The target is a DUF5753 domain-containing protein from Nonomuraea, and the sequence used may represent a single domain of it. The binding site is mainly helical, with a hydrophobic patch beside an alanine-rich surface bordered by polar and charged side chains.

Target sequence: MDRAEQDGYFGGMVMLGCDLDALRVMFPGWSFFVSDEGVFYATRRGAQLSYAEIAAGLHQTVSGDDPATIAAALQDQARMAVMA

Starting nanobody (VHH) sequence: QVQLQESGGGLVQAGGSLRLSCAASGRTSSIISTGWYRQAPGKEREFVATITSLGITLYADSVKGRFTISRDNAKNTVYLQMNSLKPEDTAVYYCAAITRYGPSSSVRDADSYHYWGQGTQVTVSS

The two are predicted to dock like this:
């Protein structure tokens, strides 16, 4: 039994394959990859966005240089998608 | 409409510790990320750390290993634990929150943060 997690451990995630796996679990409707330049991308799975969804601010793809930026963008996209 | 209030600043000797708190009120469910910035006299505001509502963190290189950002969702409060403080950490520390986020924005960019607290002074004496 891992007591460190029960003792309130929290912190930054290491941005390796593990960090992408965590993002994939948190955001299963998105496909993730890293470019040759090291930029993180997330693209919606499935059908293209409707005109109404695009007008509401939804994007097919988001990008960022760090995992916190991608997570913030995806969380905002998820919030907008519920409201659209 | 989010209001942020910092606390926990003060005077501390080099090598010491302080914990800053950022209490959020208002429409706190809209907060995507809460971060800390600092500004020393005559300098530009500098990114320190941020934490998303999902618990993902990012730190400035200058504070990695010394500062820890954390979140208590029940209290709508974000903490910055500052250890091994140095005189160059002396600054006014501001809490800030993101409630809307663009696809190419960065959590390191102060322009991404829409709500700001009034600041709390941290002074580290040598």
């Amino acid at each position: 039994m891992d007591r460190a997690e029960q003792d309130g451990y929290f912190g930054g995630m290491v941005m390796l394959g593990c960090d992408l796996d965590a993002l994939r679990v948190m955001f299963p409707g998105w496909s993730f990859f890293v470019s040759d330049e090291g930029v993180f991308y997330a693209t919606r799975r499935g059908a293209q966005l409707s005109y109404a969804e695009i007008a509401a601010g939804l994007h097919q793809t988001v990008s960022g240089d760090d995992p916190a930026t991608i997570a913030a963008a995806l969380q905002d996209q998820a919030r907008m998608a519920v409201m659209a | 409409q989010v209001q942020l209030q910092e606390s926990g600043g003060g005077l501390v000797q080099a090598g010491g510790s302080l914990r800053l708190s950022c209490a959020a009120s208002g429409r706190t469910s809209s907060i995507i990320s809460t971060g800390w910035y600092r500004q020393a006299p005559g300098k530009e505001r500098e990114f320190v750390a941020t934490i998303t509502s999902l618990g993902i963190t990012l730190y400035a290189d200058s504070v990695k290993g010394r500062f820890t950002i954390s979140r208590d969702n029940a209290k709508n409060t974000v903490y910055l634990q500052m250890n091994s403080l140095k005189p160059e950490d002396t600054a006014v520390y501001y809490c800030a929150a993101i409630t809307r986020y663009g696809p190419s924005s960065s959590v390191r960019d102060a322009d991404s943060y829409h709500y700001w607290g009034q600041g709390t002074q941290v002074t580290v004496s040598s």

Residues are numbered sequentially along each chain, without an antibody numbering scheme. All structures and effects on binding are computed predictions, not measurements.

Initially, the binder's CDR2 loop covers target L23, M26, F27, P67 and A68, while CDR1 and CDR3 meet the helix carrying target T69, A72, Q75 and D76. Each variant is built on and compared with the current lead, the best design so far.

## Variant 1: L54D

L54D lowers predicted affinity and is not kept. Binder L54 in CDR2 rests against target M26, F27 and Q75, whereas the aspartate variant cannot be placed reliably. A charge is probably costly to bury beside methionine and phenylalanine.

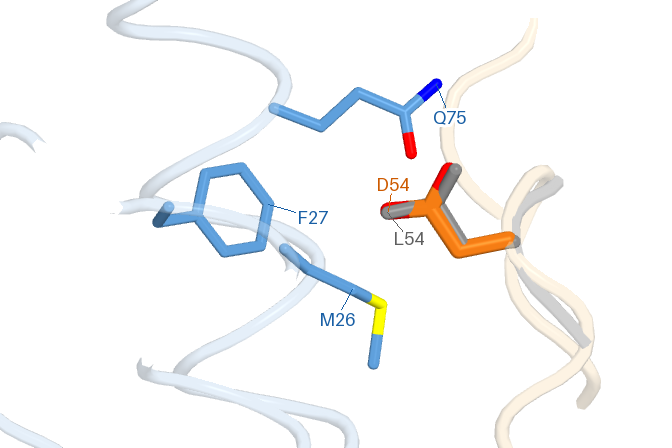
L54D is overlaid on the earlier pose, with the old side chain gray, the new one orange and target M26, F27 and Q75 blue. Here and below, any dashes link polar atoms that lie close in one sampled model; the text goes by what most predictions agree on, which may be fewer bonds.

## Variant 2: T57L+L58F

Computed binding goes down with T57L+L58F, and the starting design stays. In CDR2, binder T57 grazes target A68 and binder L58 lies against target D66. Larger nonpolar groups may suit this acidic edge poorly, but the variant's pose is too uncertain to tell.

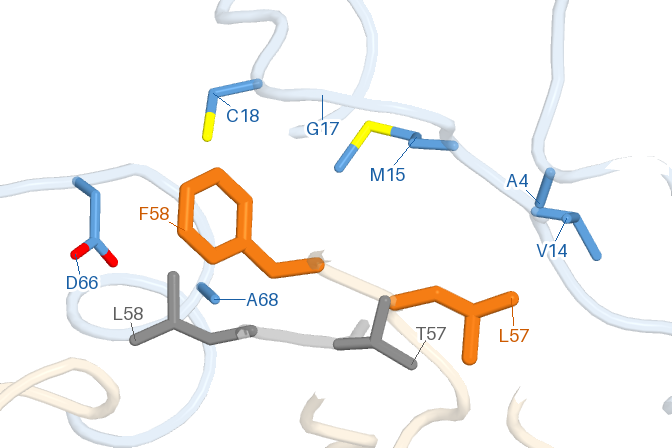
T57L+L58F is shown with target residues including D66 and A68.

## Variant 3: Y101F

Y101F is predicted to stabilize the complex and is carried forward. Either ring at this CDR3 position covers target T69, A72, A73 and D76, with a backbone hydrogen bond to D76. Binder S106 also gains a hydrogen bond to target T69. Removing the hydroxyl may suit the alanine-rich surface and let the loop settle.

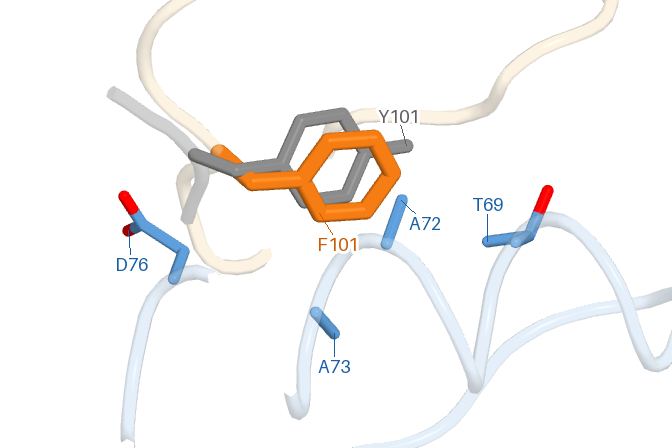
Y101F is shown with target T69, A72, A73 and D76.

## Variant 4: R100W

R100W leaves predicted affinity about the same and is not adopted. Binder R100 in CDR3 only brushes target D76, and tryptophan makes marginal contact with target D76 and R79. The position seems too peripheral for a large ring to help.

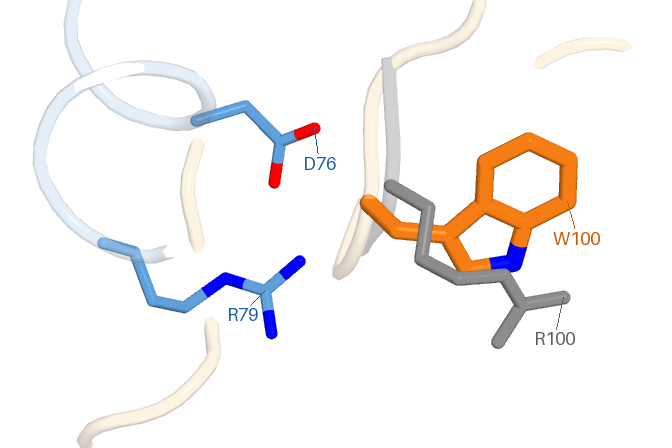
R100W is shown with target D76 and R79.

## Variant 5: I31D+L58V

I31D+L58V is predicted to destabilize the complex and is dropped. In the current lead, the backbone of binder I31 in CDR1 hydrogen-bonds to target R79, and binder L58 contacts target D66. No dependable pose emerges for the variant, so its contacts cannot explain the loss.

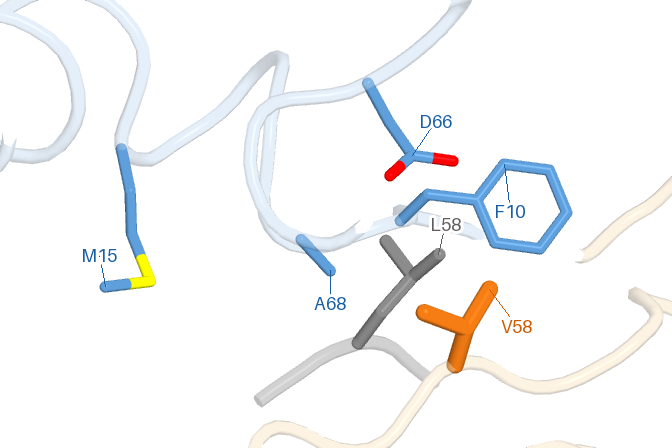
L58V is shown with target residues including D66 and A68.

## Variant 6: I32N+L58S

Predicted affinity is higher with I32N+L58S, which becomes the current lead. Binder I32 in CDR1 lies against target A72, Q75 and D76. Asparagine stays against A72, hydrogen-bonds to that residue's backbone and uses its own backbone to bond with Q75. Binder S58 replaces a nonpolar contact with a hydrogen bond to target D66.

New hydrogen bonds also join the binder's L54 backbone to target Q75 and binder S106 to target D65. Both substitutions plausibly give polar target groups better partners, although their contributions cannot be separated.

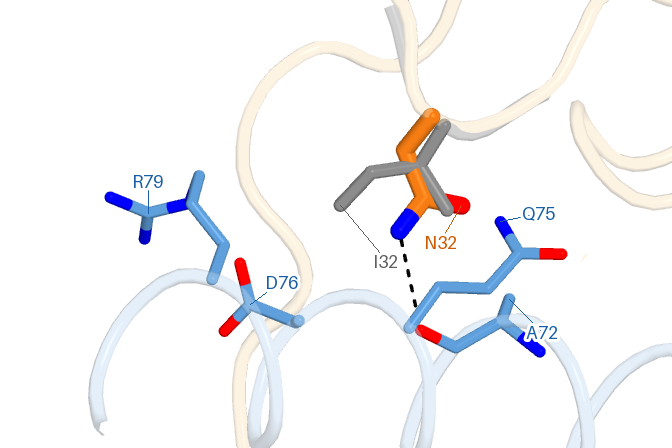
I32N is shown with target A72, Q75, D76 and R79.

## Variant 7: G102P+H114Q

With G102P+H114Q, computed binding goes up, and both substitutions are retained. Neither CDR3 position contacts the target consistently before or after. Elsewhere, binder N32 gains a hydrogen bond to target Q75, and binder P103 meets target H59. Proline may stiffen the loop in a useful shape, but H114Q could also contribute.

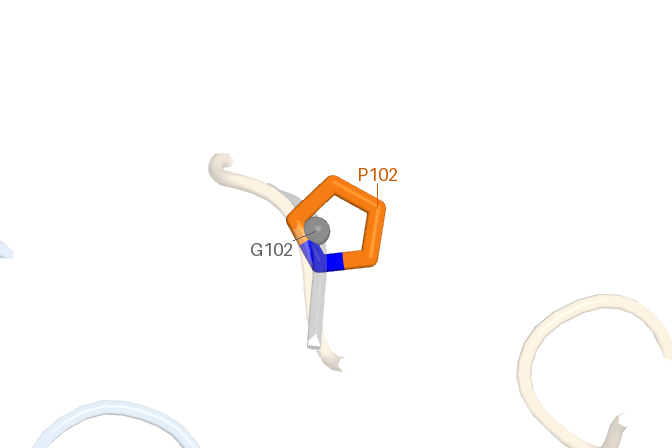
G102P is shown with no target residue near enough to draw.

## Variant 8: I56W+S104G+D109S

I56W+S104G+D109S raises predicted affinity and becomes the current lead. Binder I56 in CDR2 touches target L23, P67, A68 and A71, and tryptophan extends this coverage to A22 and M26. Binder T52 gains contact with target A72, while binder N32 loses its newly acquired bond to target Q75.

The broad indole ring probably fills the hydrophobic patch more completely. Binder positions 104 and 109 in CDR3 make no lasting target contact in either form, though they may act indirectly.

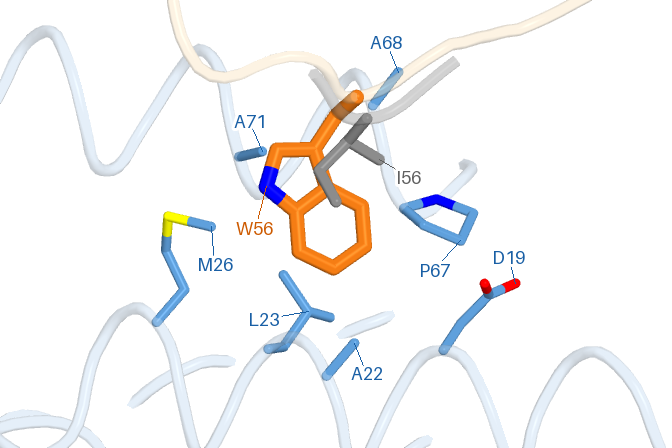
I56W is shown with target residues including A22, L23, M26 and P67.

## Variant 9: L54N

L54N is predicted to destabilize the complex and is set aside. The asparagine keeps contact with target M26 and hydrogen-bonds to target Q75, but no longer reaches F27, and binder T52 loses its own bond to Q75. Together with L54D, this suggests that nonpolar packing matters more here than added polar interactions.

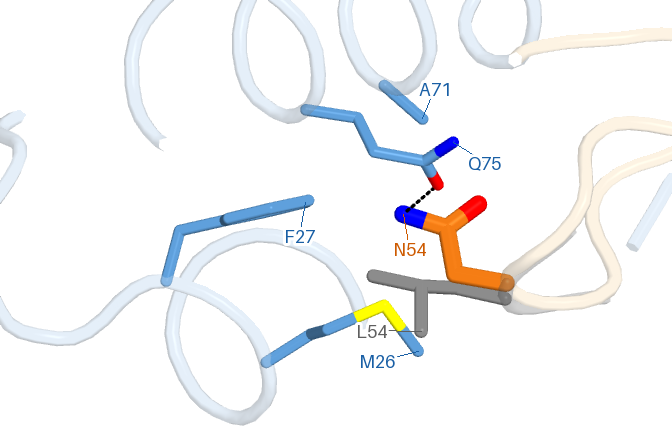
L54N is shown with target M26, F27, A71 and Q75.

## Variant 10: W56I+S58L+F101Y

W56I+S58L+F101Y restores three starting residues and gives far lower predicted affinity, so the current lead stands. Binder position 56 loses target A22 and M26, position 58 its hydrogen bond to target D66, and position 101 its contact with target T69. Binder S106 also loses its bonds to target D65 and T69. The large drop probably reflects weakening of CDR2 and CDR3 contacts together.

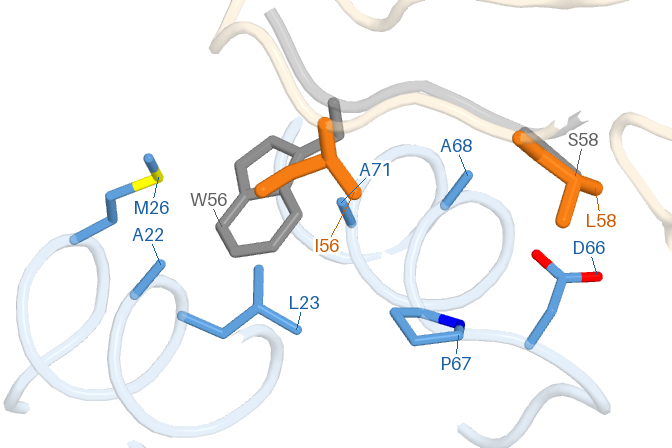
W56I+S58L is shown with target residues including A22, M26 and D66.

## Variant 11: S53K+W56F+V107W

Computed binding goes down sharply with S53K+W56F+V107W, which is discarded. Binder S53 in CDR2 hydrogen-bonds to target Q75, whereas lysine puts a positive charge near target R79. Binder F56 still covers the hydrophobic patch. In CDR3, W107 reaches target A72 and bonds to target T69, but lacks valine's backbone bond to that residue.

Binder S106 loses its bonds to target D65 and T69, while binder R100 gains a salt bridge to target D76. Charge repulsion and a displaced CDR3 are plausible causes, though neither is isolated.

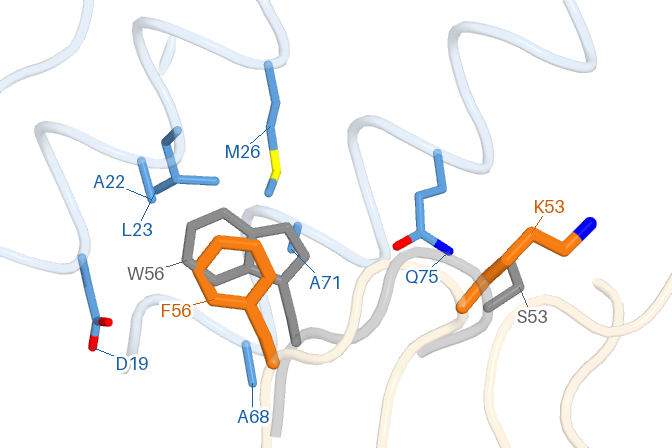
S53K+W56F is shown with target residues including L23, M26 and Q75.

## Variant 12: S29D+I31Q

S29D+I31Q is predicted to destabilize the complex greatly and is not kept. Neither CDR1 position has a persistent target contact in the current lead or the variant. The contacts leave this result unexplained, although a change in loop shape is possible.

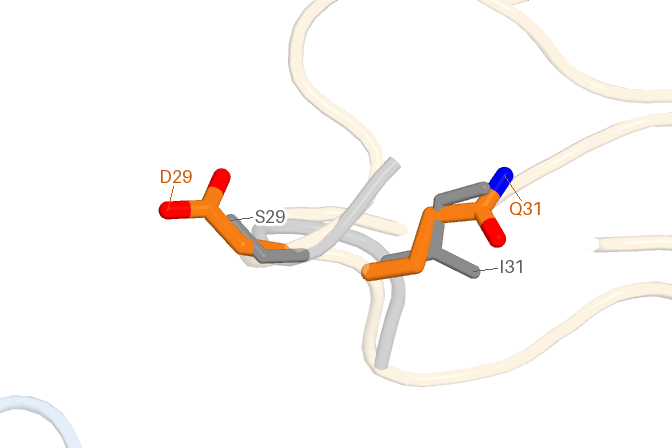
S29D+I31Q is shown with no target residue near enough to draw.

## Variant 13: N32I+W56L

Predicted affinity is lower for N32I+W56L, leaving the current lead in place. Binder I32 lies against the helix without asparagine's hydrogen bonds to target A72 and Q75, and binder L56 falls short of target A22. Binder T52 loses target A72, and binder S106 its bond to target T69. Lost polar pairing, reduced hydrophobic coverage or both may be responsible.

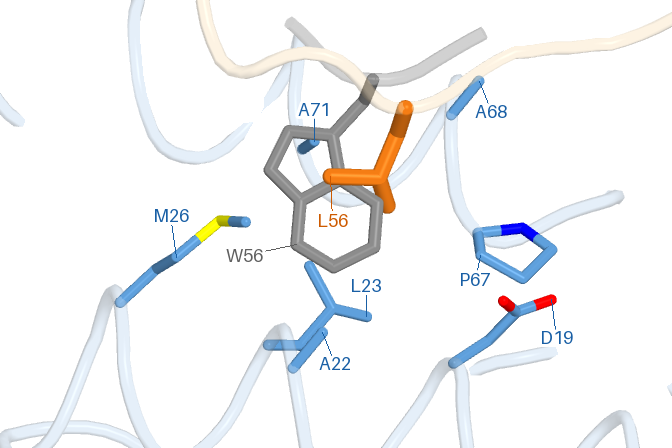
W56L is shown with target residues including A22, L23 and M26.

## Variant 14: R100K+P102Y

R100K+P102Y reduces computed binding and is dropped. Binder R100 and P102 only skim target D76, and neither replacement holds a target contact, although binder R108 gains packing against target D66. These small changes explain little, but losing proline's restraint on CDR3 may matter.

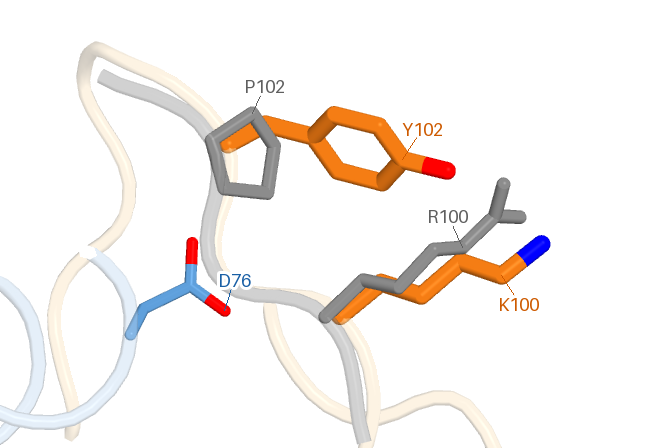
R100K+P102Y is shown with target D76.

## Variant 15: I31Q+N32T

With I31Q+N32T, predicted affinity is far lower, and the current lead remains. Binder I31 has no stable target contact, while binder N32 bonds to target A72 and Q75. The variant has no reliable placement. Threonine may fail to reproduce those bonds, but I31Q also appears in the large loss with S29D+I31Q and may itself disturb CDR1.

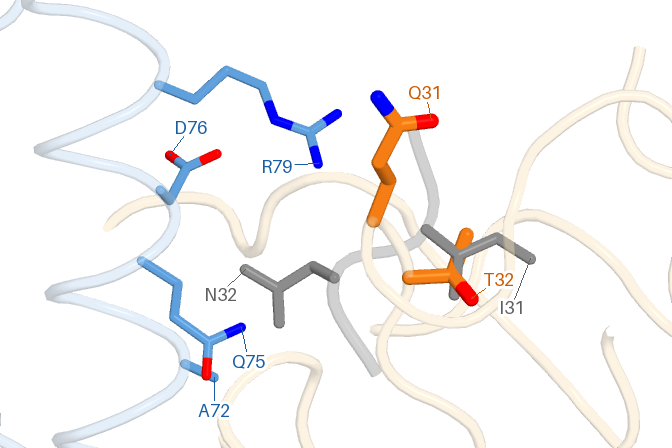
I31Q+N32T is overlaid on the earlier pose with target A72, Q75, D76 and R79.

## Variant 16: I31L+R108Y

I31L+R108Y is predicted to destabilize the complex and is not adopted. Binder R108 in CDR3 forms a salt bridge with target D66, which tyrosine replaces with packing and a hydrogen bond. Binder S106 loses its bonds to target D65 and T69. This acidic loop probably favors a positive partner, although I31L could act indirectly despite lacking a regular target contact.

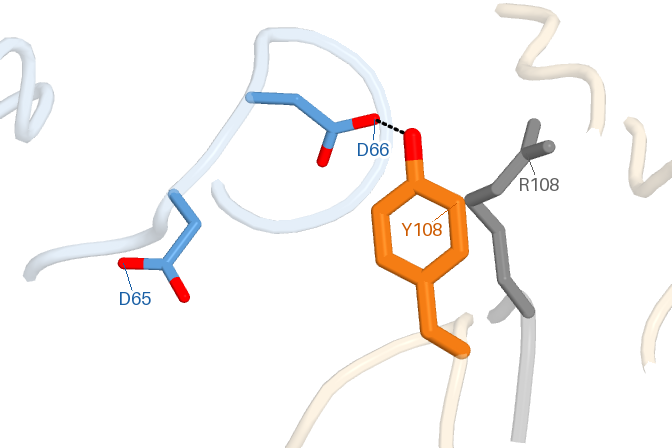
R108Y is shown with target D65 and D66.

## Variant 17: W56I+F101P

Computed binding goes down for W56I+F101P, so neither substitution is retained. Binder I56 gives up target A22 and L23, and binder P101 touches only target D76, leaving T69, A72 and A73. Binder T52 and P103 lose target A72 and H59, respectively. A new salt bridge from binder R100 to target D76 apparently cannot offset the lost packing.

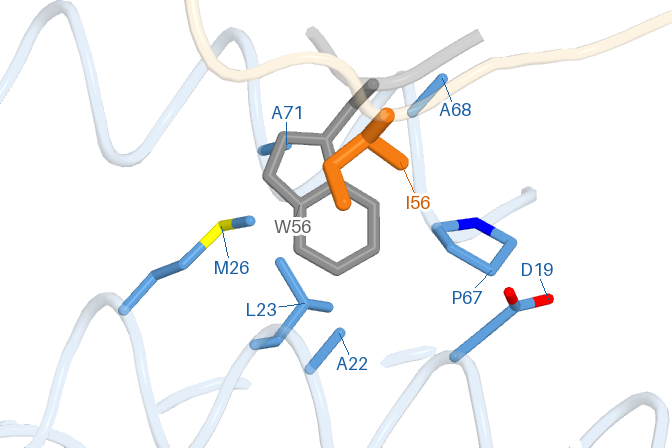
W56I is shown with target residues including A22, L23 and M26.

## Variant 18: R100K

Predicted affinity is essentially unchanged by R100K, and arginine stays. Both side chains lightly touch target D76, and lysine also grazes target R79. This agrees with the tolerance of R100W and points to P102Y as the likelier cause of the loss with R100K+P102Y.

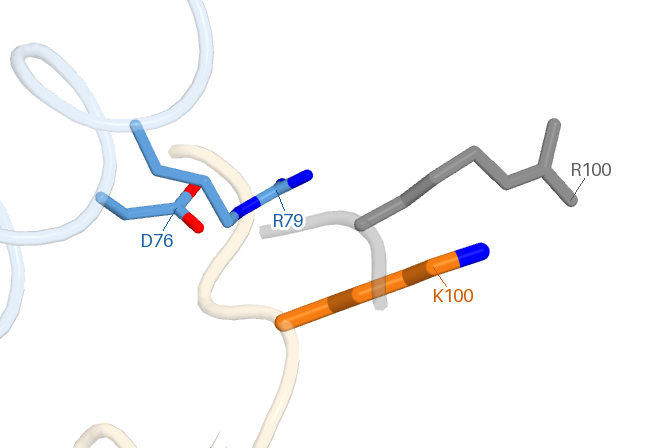
R100K is shown with target D76 and R79.

## Variant 19: N32I+T52S

N32I+T52S lowers predicted affinity and is not kept. Binder I32 again replaces hydrogen bonds with packing alone. Binder T52 in CDR2 sits against target A68 and A72 and bonds to Q75, whereas serine makes no sustained contact. The bond from binder S106 to target T69 also disappears. Threonine's methyl group may both pack and orient its hydroxyl, though its effect is not isolated.

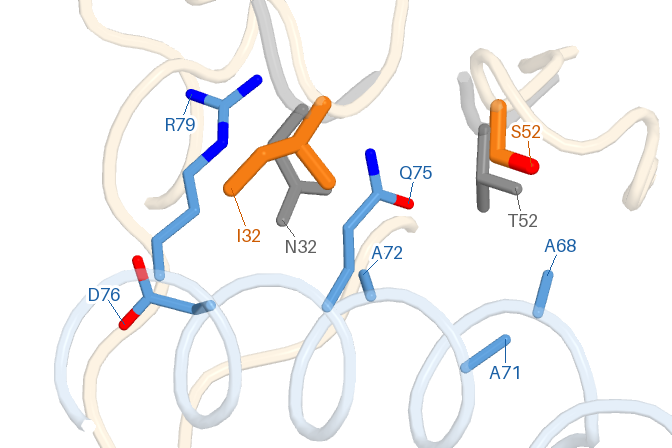
N32I+T52S is shown with target residues including A68, A72 and Q75.

## The final design and the target's preferences

The best design overall is variant 8, which carries I32N+I56W+L58S+Y101F+G102P+S104G+D109S+H114Q. Its predicted affinity is far higher than that of the starting nanobody, and its interface is modelled with confidence.

Final sequence: QVQLQESGGGLVQAGGSLRLSCAASGRTSSINSTGWYRQAPGKEREFVATITSLGWTSYADSVKGRFTISRDNAKNTVYLQMNSLKPEDTAVYYCAAITRFPPGSSVRSADSYQYWGQGTQVTVSS

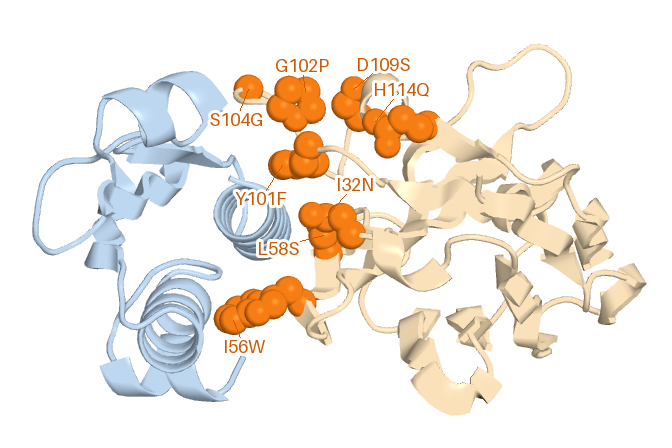
The final complex is shown with the target pale blue, the binder pale orange and side chains that differ from the start as orange spheres.

The predictions favor a hydrophobic center, with binder L54 against target M26 and F27, a broad aromatic such as W56 spanning both target helices, and F101 and V107 on the target surface around T69. Around this center they favor well-matched polar groups. Binder N32 bonds to the target A72 backbone, binder T52 and S53 to target Q75, and the binder's S30 backbone to target R79. Binder S58, S106 and positively charged R108 engage the target's acidic D65 and D66.

Single substitutions support leucine at binder position 54 and phenylalanine at 101, and show position 100 to be tolerant. The other preferences are inferred from contacts and combined changes. On that basis, the predictions favor keeping binder I31 and P102 despite their scant contact, and avoiding polar residues at 54, positive charge at 53, smaller aliphatic residues at 56 and changes that break the hydrogen bonds of N32 or S106.